Mutating a nanobody against a SnoaL-like protein

The starting design was a 122-residue nanobody that sat with its CDR3 loop reaching into a largely hydrophobic pocket of its target, a SnoaL-like domain-containing protein from an unclassified Microbispora. CDR1, CDR2 and part of the framework met the surrounding surface. All structures and binding outcomes here were computed, and none came from an assay.

Target sequence: MPATPRDLLDRFQQAMLDFSPDSLADLFADEAIYEFVFWTPHRGPSQRYDGREEIRAGFRAAWGSVSKSPLTGFREVCVHETADAEVIISEGEMNAVNHATGRPFTSRFVLVLRARDGRIVHLRDYSDVLRTAAGLGRLTQLFDQVHAESAL

Starting nanobody: EVQLQASGGGFVQPGGSLRLSCAASGATVSGYSLGWFRQAPGKEREFVSAIVSSDDDTHYYADSVKGRFTISRDNSKNTVYLQMNSLRAEDTATYYCAWTAIGGFFFFSTYWGQGTQVTVSS

The predicted pose of the binder on its target:
Amino acid sequence: MPATPRDLLDRFQQAMLDFSPDSLADLFADEAIYEFVFWTPHRGPSQRYDGREEIRAGFRAAWGSVSKSPLTGFREVCVHETADAEVIISEGEMNAVNHATGRPFTSRFVLVLRARDGRIVHLRDYSDVLRTAAGLGRLTQLFDQVHAESAL
Amino acid sequence: EVQLQASGGGFVQPGGSLRLSCAASGATVSGYSLGWFRQAPGKEREFVSAIVSSDDDTHYYADSVKGRFTISRDNSKNTVYLQMNSLRAEDTATYYCAWTAIGGFFFFSTYWGQGTQVTVSS
């Protein structure tokens, strides 16, 4: 039996906890899309990775700047089975720690996950940008990005 | 490991042109937000131009350079360019390229190149 959307959601969250770009990318189909819905610089389209290898490279680059993962766990709030058997929607809470301060924080998210043939073909990641940046002590970097975007 | 090298700076008279290049190793340009920033002595770093990677790349410019500067990329050469025309003394600065990669749950990293000096004077 191919992995179900629910199986893939669980494996996706585990790959995030493992902080493993390879384990993460291997869950995706070759031409899959990972979309960062709330990362819409310059009022344009949301940023995304097109294809498994872009997903791998992007996460490798994004995670490669830190020596230690901030992620400590996930709490399931609700998982919605939809009328489309390929699609589930997860409402969840990420648990994390700011390693510079030792302070824990949480951030809520929604994931819309489409699966086909045992692989993720499209993931829309609706993470809370502000809450996460605040928790990680990265508000200055976020504001630098916002300033670049608002200069349009 | 992503390493960026900006080049193409120099001395030019007002009204002149320069073309900056930013080449990457350890990564490809696809999937990144690609940007140019500048910093004059005693001033804060400011945004110049960006390409946001999407189906059809979207190009952005600061008001101060719109119409004079053009950002572009060449995926086959793993390089981003900034064509700077009609240069003014106020464009004098160190220019930096920056590439931003995003991970899940809005974890991101920005990689900066070493700067290249642009000096516009008569």
């Amino acid at each position: 039996m191919p992995a179900t959307p629910r199986d893939l959601l669980d494996r996706f969250q585990q790959a995030m906890l493992d902080f493993s770009p390879d384990s993460l990318a291997d869950l995706f189909a070759d031409e899959a899309i990972y979309e960062f819905v709330f990362w819409t610089p310059h009022r344009g389209p949301s940023q995304r990775y097109d294809g498994r290898e872009e997903i791998r490279a992007g996460f490798r680059a994004a995670w490669g700047s830190v020596s230690k993962s901030p992620l400590t766990g996930f709490r399931e709030v609700c998982v919605h089975e939809t009328a489309d058997a390929e699609v589930i929607i997860s409402e969840g809470e990420m648990n994390a720690v700011n390693h510079a301060t030792g302070r824990p924080f949480t951030s809520r998210f929604v994931l819309v996950l489409r699966a086909r043939d045992g692989r993720i073909v499209h993931l829309r990641d609706y993470s809370d940008v502000l809450r996460t940046a605040a928790g990680l002590g990265r508000l200055t970097q976020l504001f630098d990005q916002v300033h670049a975007e608002s200069a349009l | 490991e992503v390493q960026l090298q900006a080049s193409g700076g120099g001395f030019v008279q007002p009204g002149g042109s320069l073309r900056l290049s930013c080449a990457a190793s350890g990564a490809t340009v696809s999937g990144y937000s690609l940007g140019w920033f500048r910093q004059a002595p005693g001033k804060e770093r400011e945004f110049v131009s960006a390409i946001v990677s999407s189906d059809d790349d979207t190009h952005y410019y600061a008001d101060s350079v719109k119409g004079r500067f053009t950002i572009s990329r060449d995926n086959s050469k793993n390089t981003v360019y900034l064509q700077m025309n009609s240069l003014r003394a106020e464009d004098t600065a160190t220019y930096y390229c920056a590439w931003t990669a995003i991970g899940g749950f809005f974890f991101f990293s920005t990689y900066w190149g070493q700067g290249t000096q642009v000096t516009v004077s008569s």

Residues are numbered sequentially along each chain, not by an antibody scheme. Each mutant was made from, and compared with, the best design so far, called the parent sequence.

Adding Thr100 to His and Phe107 to Asp was predicted to make binding far weaker. Thr100 had hydrogen-bonded to target Gln145, while Phe107 lay among target Trp63, Val66, Pro70 and Leu136. The mutant could not be placed reliably. Burying a charge was a plausible cost, though neither mutation was tested alone.

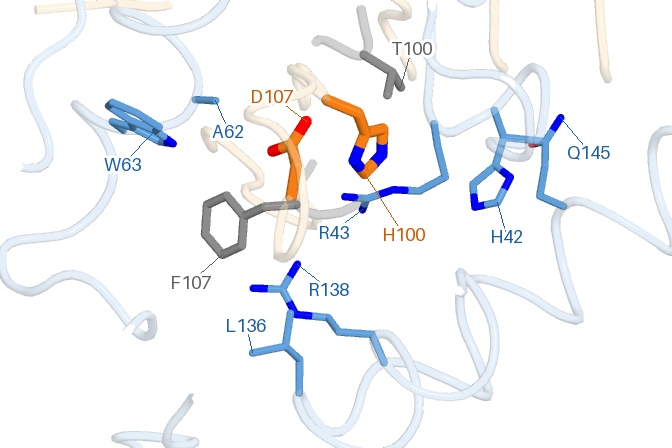
Phe107 to Asp and Thr100 to His, with old side chains gray, new ones orange, and target residues including Trp63, Leu136 and Gln145 blue. The close-ups each come from a single predicted structure, whose polar contacts are dashed; only those that persist from model to model count as bonds in the text.

With Asp55 to Gly, the parent sequence was outperformed in the predictions. In CDR2, Asp55 had formed a salt bridge with target Arg48 but also sat near the negative target Asp50. Glycine hardly touched either, and binder Ser53 gained a backbone-to-backbone hydrogen bond with Arg48. That bond and the relief of repulsion probably outweighed the lost bridge. This mutant became the parent sequence.

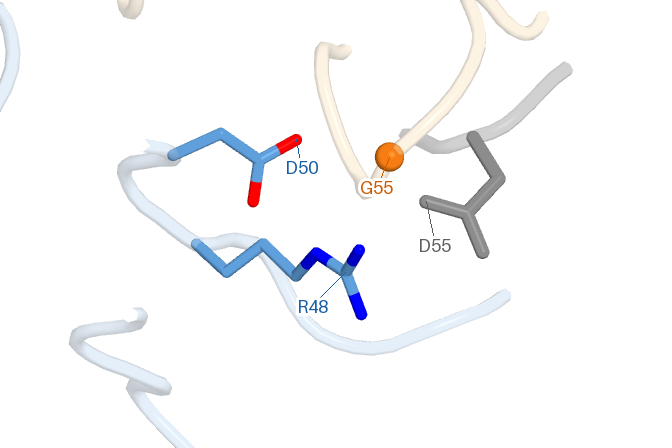
Asp55 to Gly beside target Arg48 and Asp50.

Tyr32 to Trp with Phe106 to Gln seemed to hurt predicted binding badly. Tyr32, in CDR1, had rested on target Ala61, and Phe106 on a patch including target Phe36, Trp39 and Val129. No trustworthy pose emerged. Polar glutamine may have suited that greasy patch poorly, but the bulkier tryptophan could also have contributed.

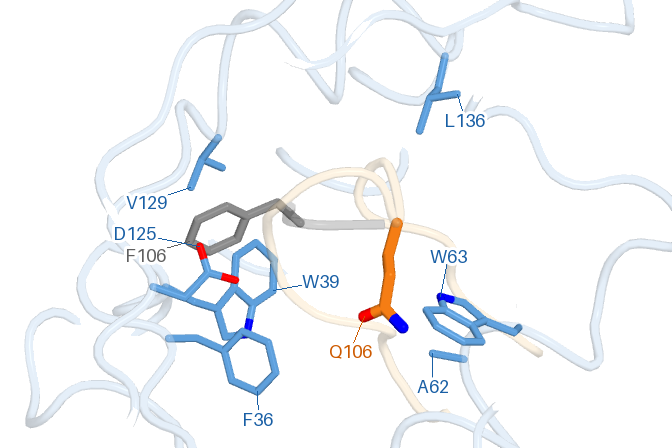
Phe106 to Gln, laid onto the earlier pose, with target Phe36, Trp39 and Val129.

When Gly103 to Arg and Phe107 to Leu were made, the nanobody was expected to bind far worse. Gly103 had skimmed target Phe36, Phe59 and Trp63, and Phe107 had leaned on that same tryptophan. The new pose was uncertain, but the aromatic surroundings of position 103 probably left little room for a long, charged side chain.

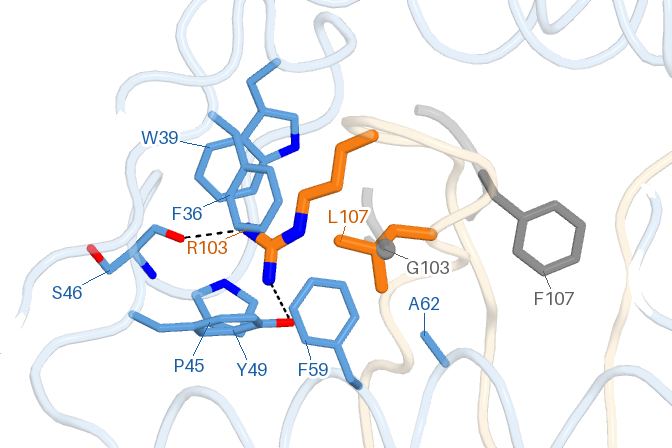
Phe107 to Leu and Gly103 to Arg with target Phe36, Trp39 and Phe59.

Introducing Thr110 to Asp made computed binding far weaker. Thr110, late in CDR3, had only grazed target Gln145 in the parent sequence, and the mutant had no dependable pose. So light a contact did not explain so large a loss.

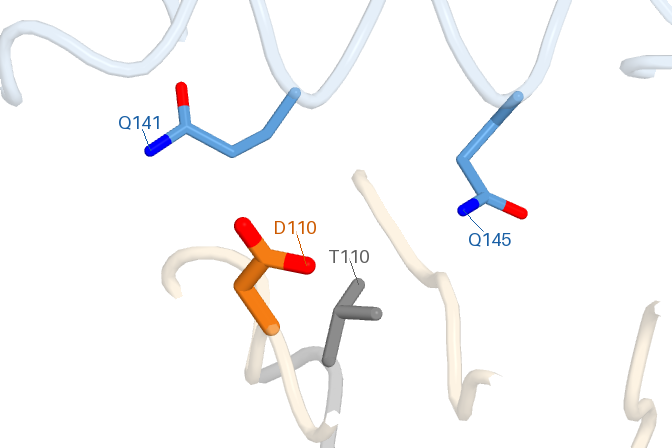
Thr110 to Asp, laid onto the earlier pose, with target Gln141 and Gln145.

After Gly104 to Phe, the parent sequence remained by far the better predicted binder. Where glycine had made little contact, the ring pressed against target Phe12, Met16, Phe74 and Leu111. However, binder Phe105 lost its packing on Met16 and its backbone hydrogen bond to target Asp125. The new ring apparently competed with its neighbour for the same pocket.

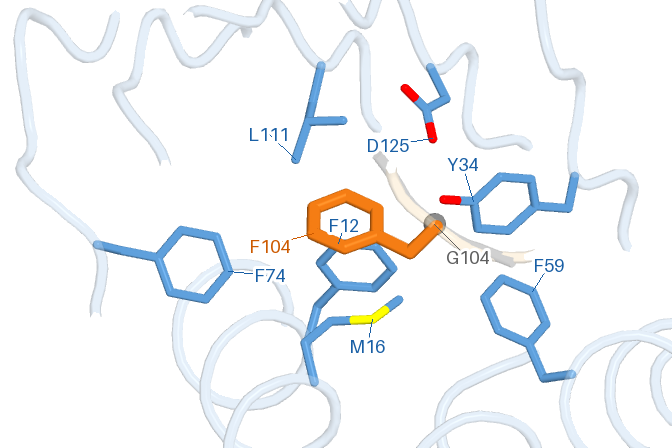
Gly104 to Phe among target Phe12, Met16, Phe74 and Asp125.

Phe105 to Trp seemed not to matter for predicted binding. Tryptophan kept the backbone bond to target Asp125 and the packing on target Met16, Phe74, Met94 and Phe109, while trading Phe12 and Leu111 for Leu71. The pocket appeared to accept a larger ring without rewarding it, and the mutation was not kept.

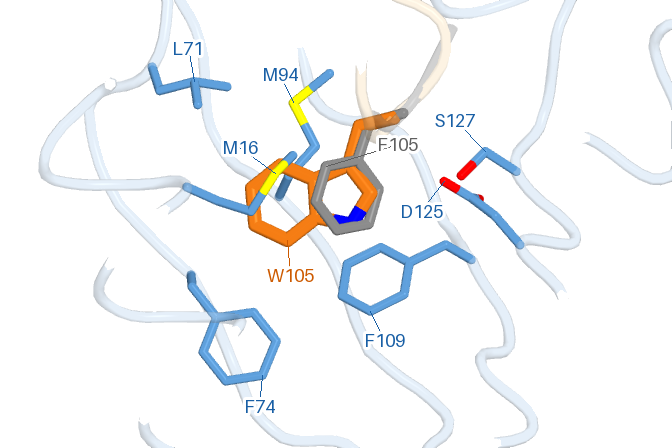
Phe105 to Trp among target Met16, Leu71, Phe74 and Phe109.

With Tyr32 to Phe and Phe105 to Leu, the nanobody was predicted to bind better. Leu105 held the same four hydrophobic partners and the bond to target Asp125, while Phe32 left target Ala61 and only brushed Gln47. Binder Trp99 picked up Ala61, and binder Phe106 exchanged target Phe38 and Ser127 for Leu142. The loops may have settled more comfortably, though neither mutation could be credited alone. Both were carried forward.

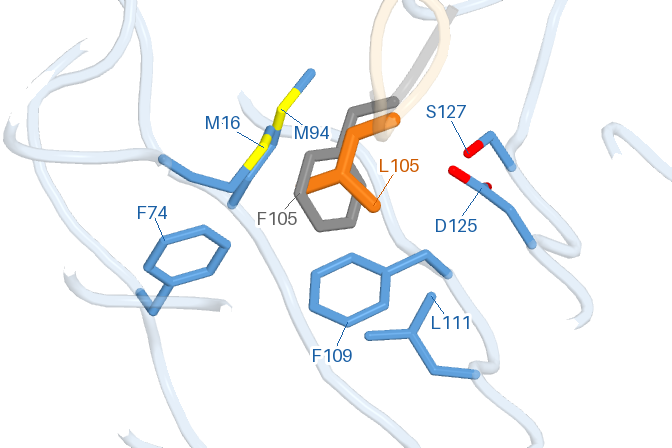
Phe105 to Leu among target Met16, Phe74, Met94 and Phe109.

Adding Ala101 to Phe and Leu105 to Ile left modelled binding about the same. Phe101 lay on target Ala61 and Ala62, just as alanine had. Ile105 kept the pocket contacts and added target Leu111, but its backbone bond moved from target Asp125 to Thr132. Gains and losses elsewhere may have cancelled out, and the parent sequence stayed.

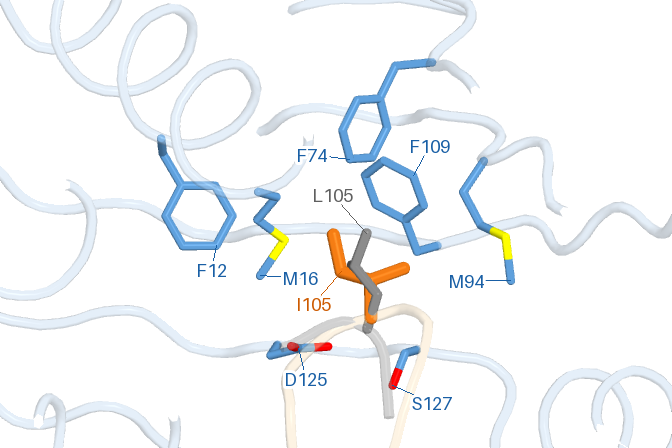
Leu105 to Ile among target Met16, Phe74, Met94 and Asp125.

Against Ser54 to Thr with Gly103 to Trp, the parent sequence was predicted to be much the better binder. Ser54 had rested on target Pro45, and Gly103 had lain lightly against the pocket's aromatic wall. The mutant found no convincing pose. A second large residue at 103 again suggested crowding, although both came with another mutation.

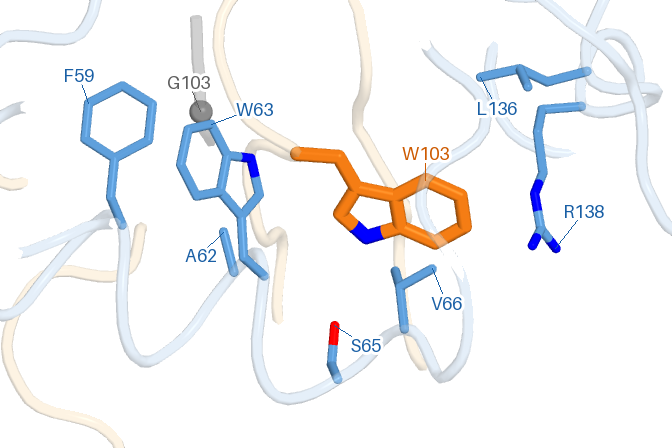
Gly103 to Trp with target Phe59, Ala62 and Trp63.

Val52 to Arg appeared to hurt computed binding. This CDR2 valine had scarcely touched the target loop around His42, whereas arginine hydrogen-bonded to the backbone of target Pro45 and Ser46. Meanwhile binder Ser53 lost its bond to target Arg48, and binder Phe47 and Ser54 lost their packing on target His42 and Pro45. The new bonds apparently failed to repay that disturbance.

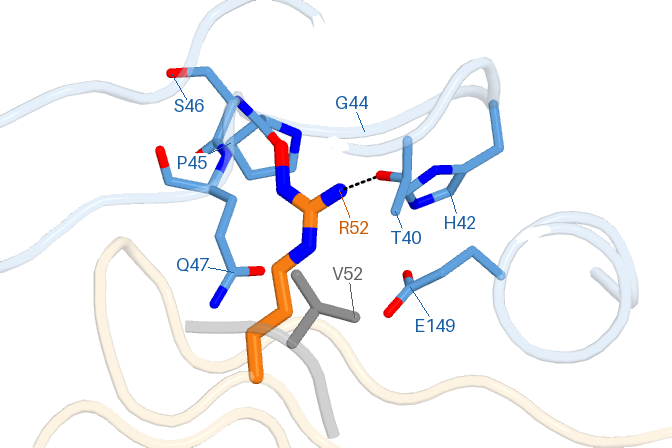
Val52 to Arg beside target His42, Pro45 and Ser46.

Once Ser30 to Lys and Phe107 to Leu were made, the nanobody was expected to bind better. Ser30 had been marginally in touch with target Glu54, and lysine found no lasting partner. Leu107 kept target Pro70 and Met94, gave up Met16, Leu71 and Leu136, and gained packing and a backbone hydrogen bond with Trp63. That made leucine the likelier contributor, without proving it, and pointed to Arg103 as the earlier problem. Both mutations joined the parent sequence.

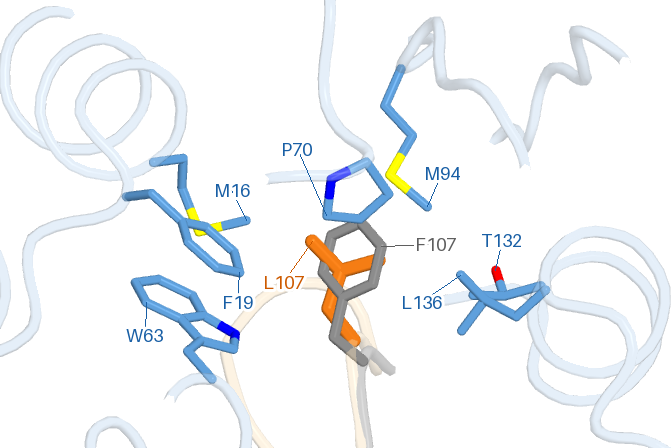
Phe107 to Leu among target Trp63, Pro70 and Met94.

Adding Gly104 to Arg and Ser109 to His was predicted to weaken binding greatly. Arginine reached into the hydrophobic pocket and formed a salt bridge with target Asp125, but binder Leu105 lost its backbone bond to that residue, echoing the Phe104 mutant. His109 also lacked serine's hydrogen bonds to target Ser65 and the Ala62 backbone. Either loss could have mattered.

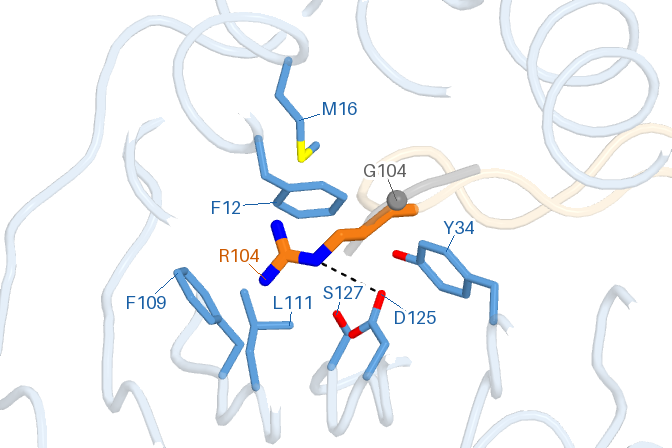
Gly104 to Arg among target Phe12, Met16 and Asp125.

With Phe108 to Leu and Thr110 to Asp, the parent sequence stayed far ahead in predicted binding. Phe108 had nestled against target Ala133, Leu136, Arg138 and Leu142, with a backbone bond to Arg138. The pose shifted, leaving Leu108 on target Pro70 and Asp110 with only glancing contacts. Since Asp110 had been very damaging alone, leucine's share was unclear.

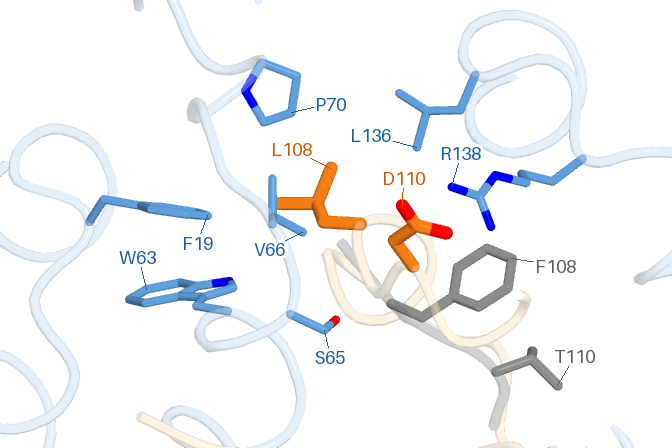
Phe108 to Leu and Thr110 to Asp with target Pro70, Leu136 and Arg138.

Leu105 to Val seemed to hurt modelled binding severely. Valine packed only on target Ser127, losing leucine's hydrophobic partners and the bond to target Asp125, and binder Leu107 lost its bond to target Trp63. Similarly branched isoleucine had been tolerated, so valine was probably just too short.

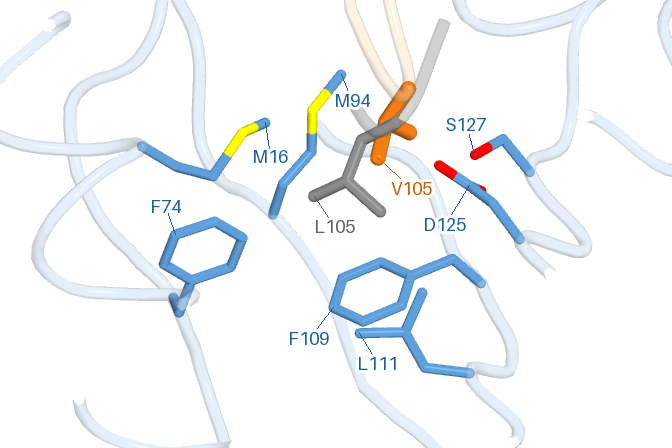
Leu105 to Val with target Met16, Phe74, Asp125 and Ser127.

When Ser53 to Glu and Phe108 to Ser were made, the nanobody was predicted to bind far worse. Ser53 had by then only grazed target Arg48, and glutamate made no stable contact. Ser108 gave up the ring's packing and the backbone bond to target Arg138. That looked like the larger loss, though the two mutations were not separated.

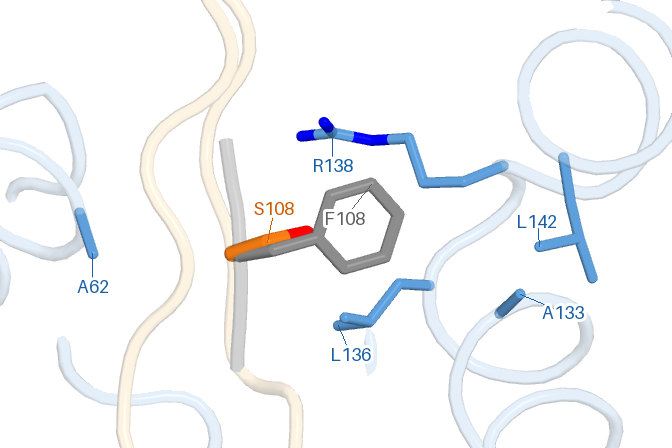
Phe108 to Ser with target Ala133, Leu136, Arg138 and Leu142.

The best design carried Ser30 to Lys, Tyr32 to Phe, Asp55 to Gly, Phe105 to Leu and Phe107 to Leu. It was predicted to bind far better than the start, with moderate confidence in its modelled interface.

Final nanobody: EVQLQASGGGFVQPGGSLRLSCAASGATVKGFSLGWFRQAPGKEREFVSAIVSSGDDTHYYADSVKGRFTISRDNSKNTVYLQMNSLRAEDTATYYCAWTAIGGLFLFSTYWGQGTQVTVSS

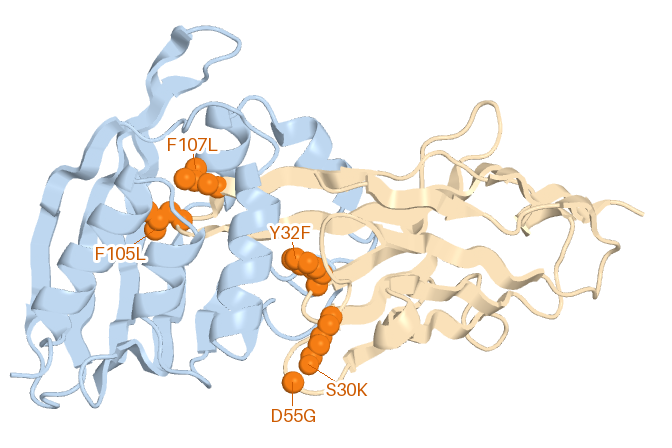
The final complex, with the target pale blue, the binder pale orange and side chains that differ from the start as orange spheres.

For this target, the predictions favored a hydrophobic CDR3 held by backbone hydrogen bonds. Binder position 105 needed a nonpolar side chain larger than valine to reach target Met16, Phe74, Met94 and Phe109, and leucine sufficed. Leucine also suited 107, against target Trp63. Ile102 bonded to target Tyr49 but was never varied, while paired mutations tentatively supported keeping phenylalanine at 106 and 108 and hydrogen-bonding Thr100 and Ser109.

The predictions also favored glycine at binder position 104, probably at 103, and in place of the acid at 55 near target Asp50. They disfavored aspartate at 110, arginine at 52, and added bulk or charge that won new contacts at the expense of a neighbour's backbone hydrogen bond.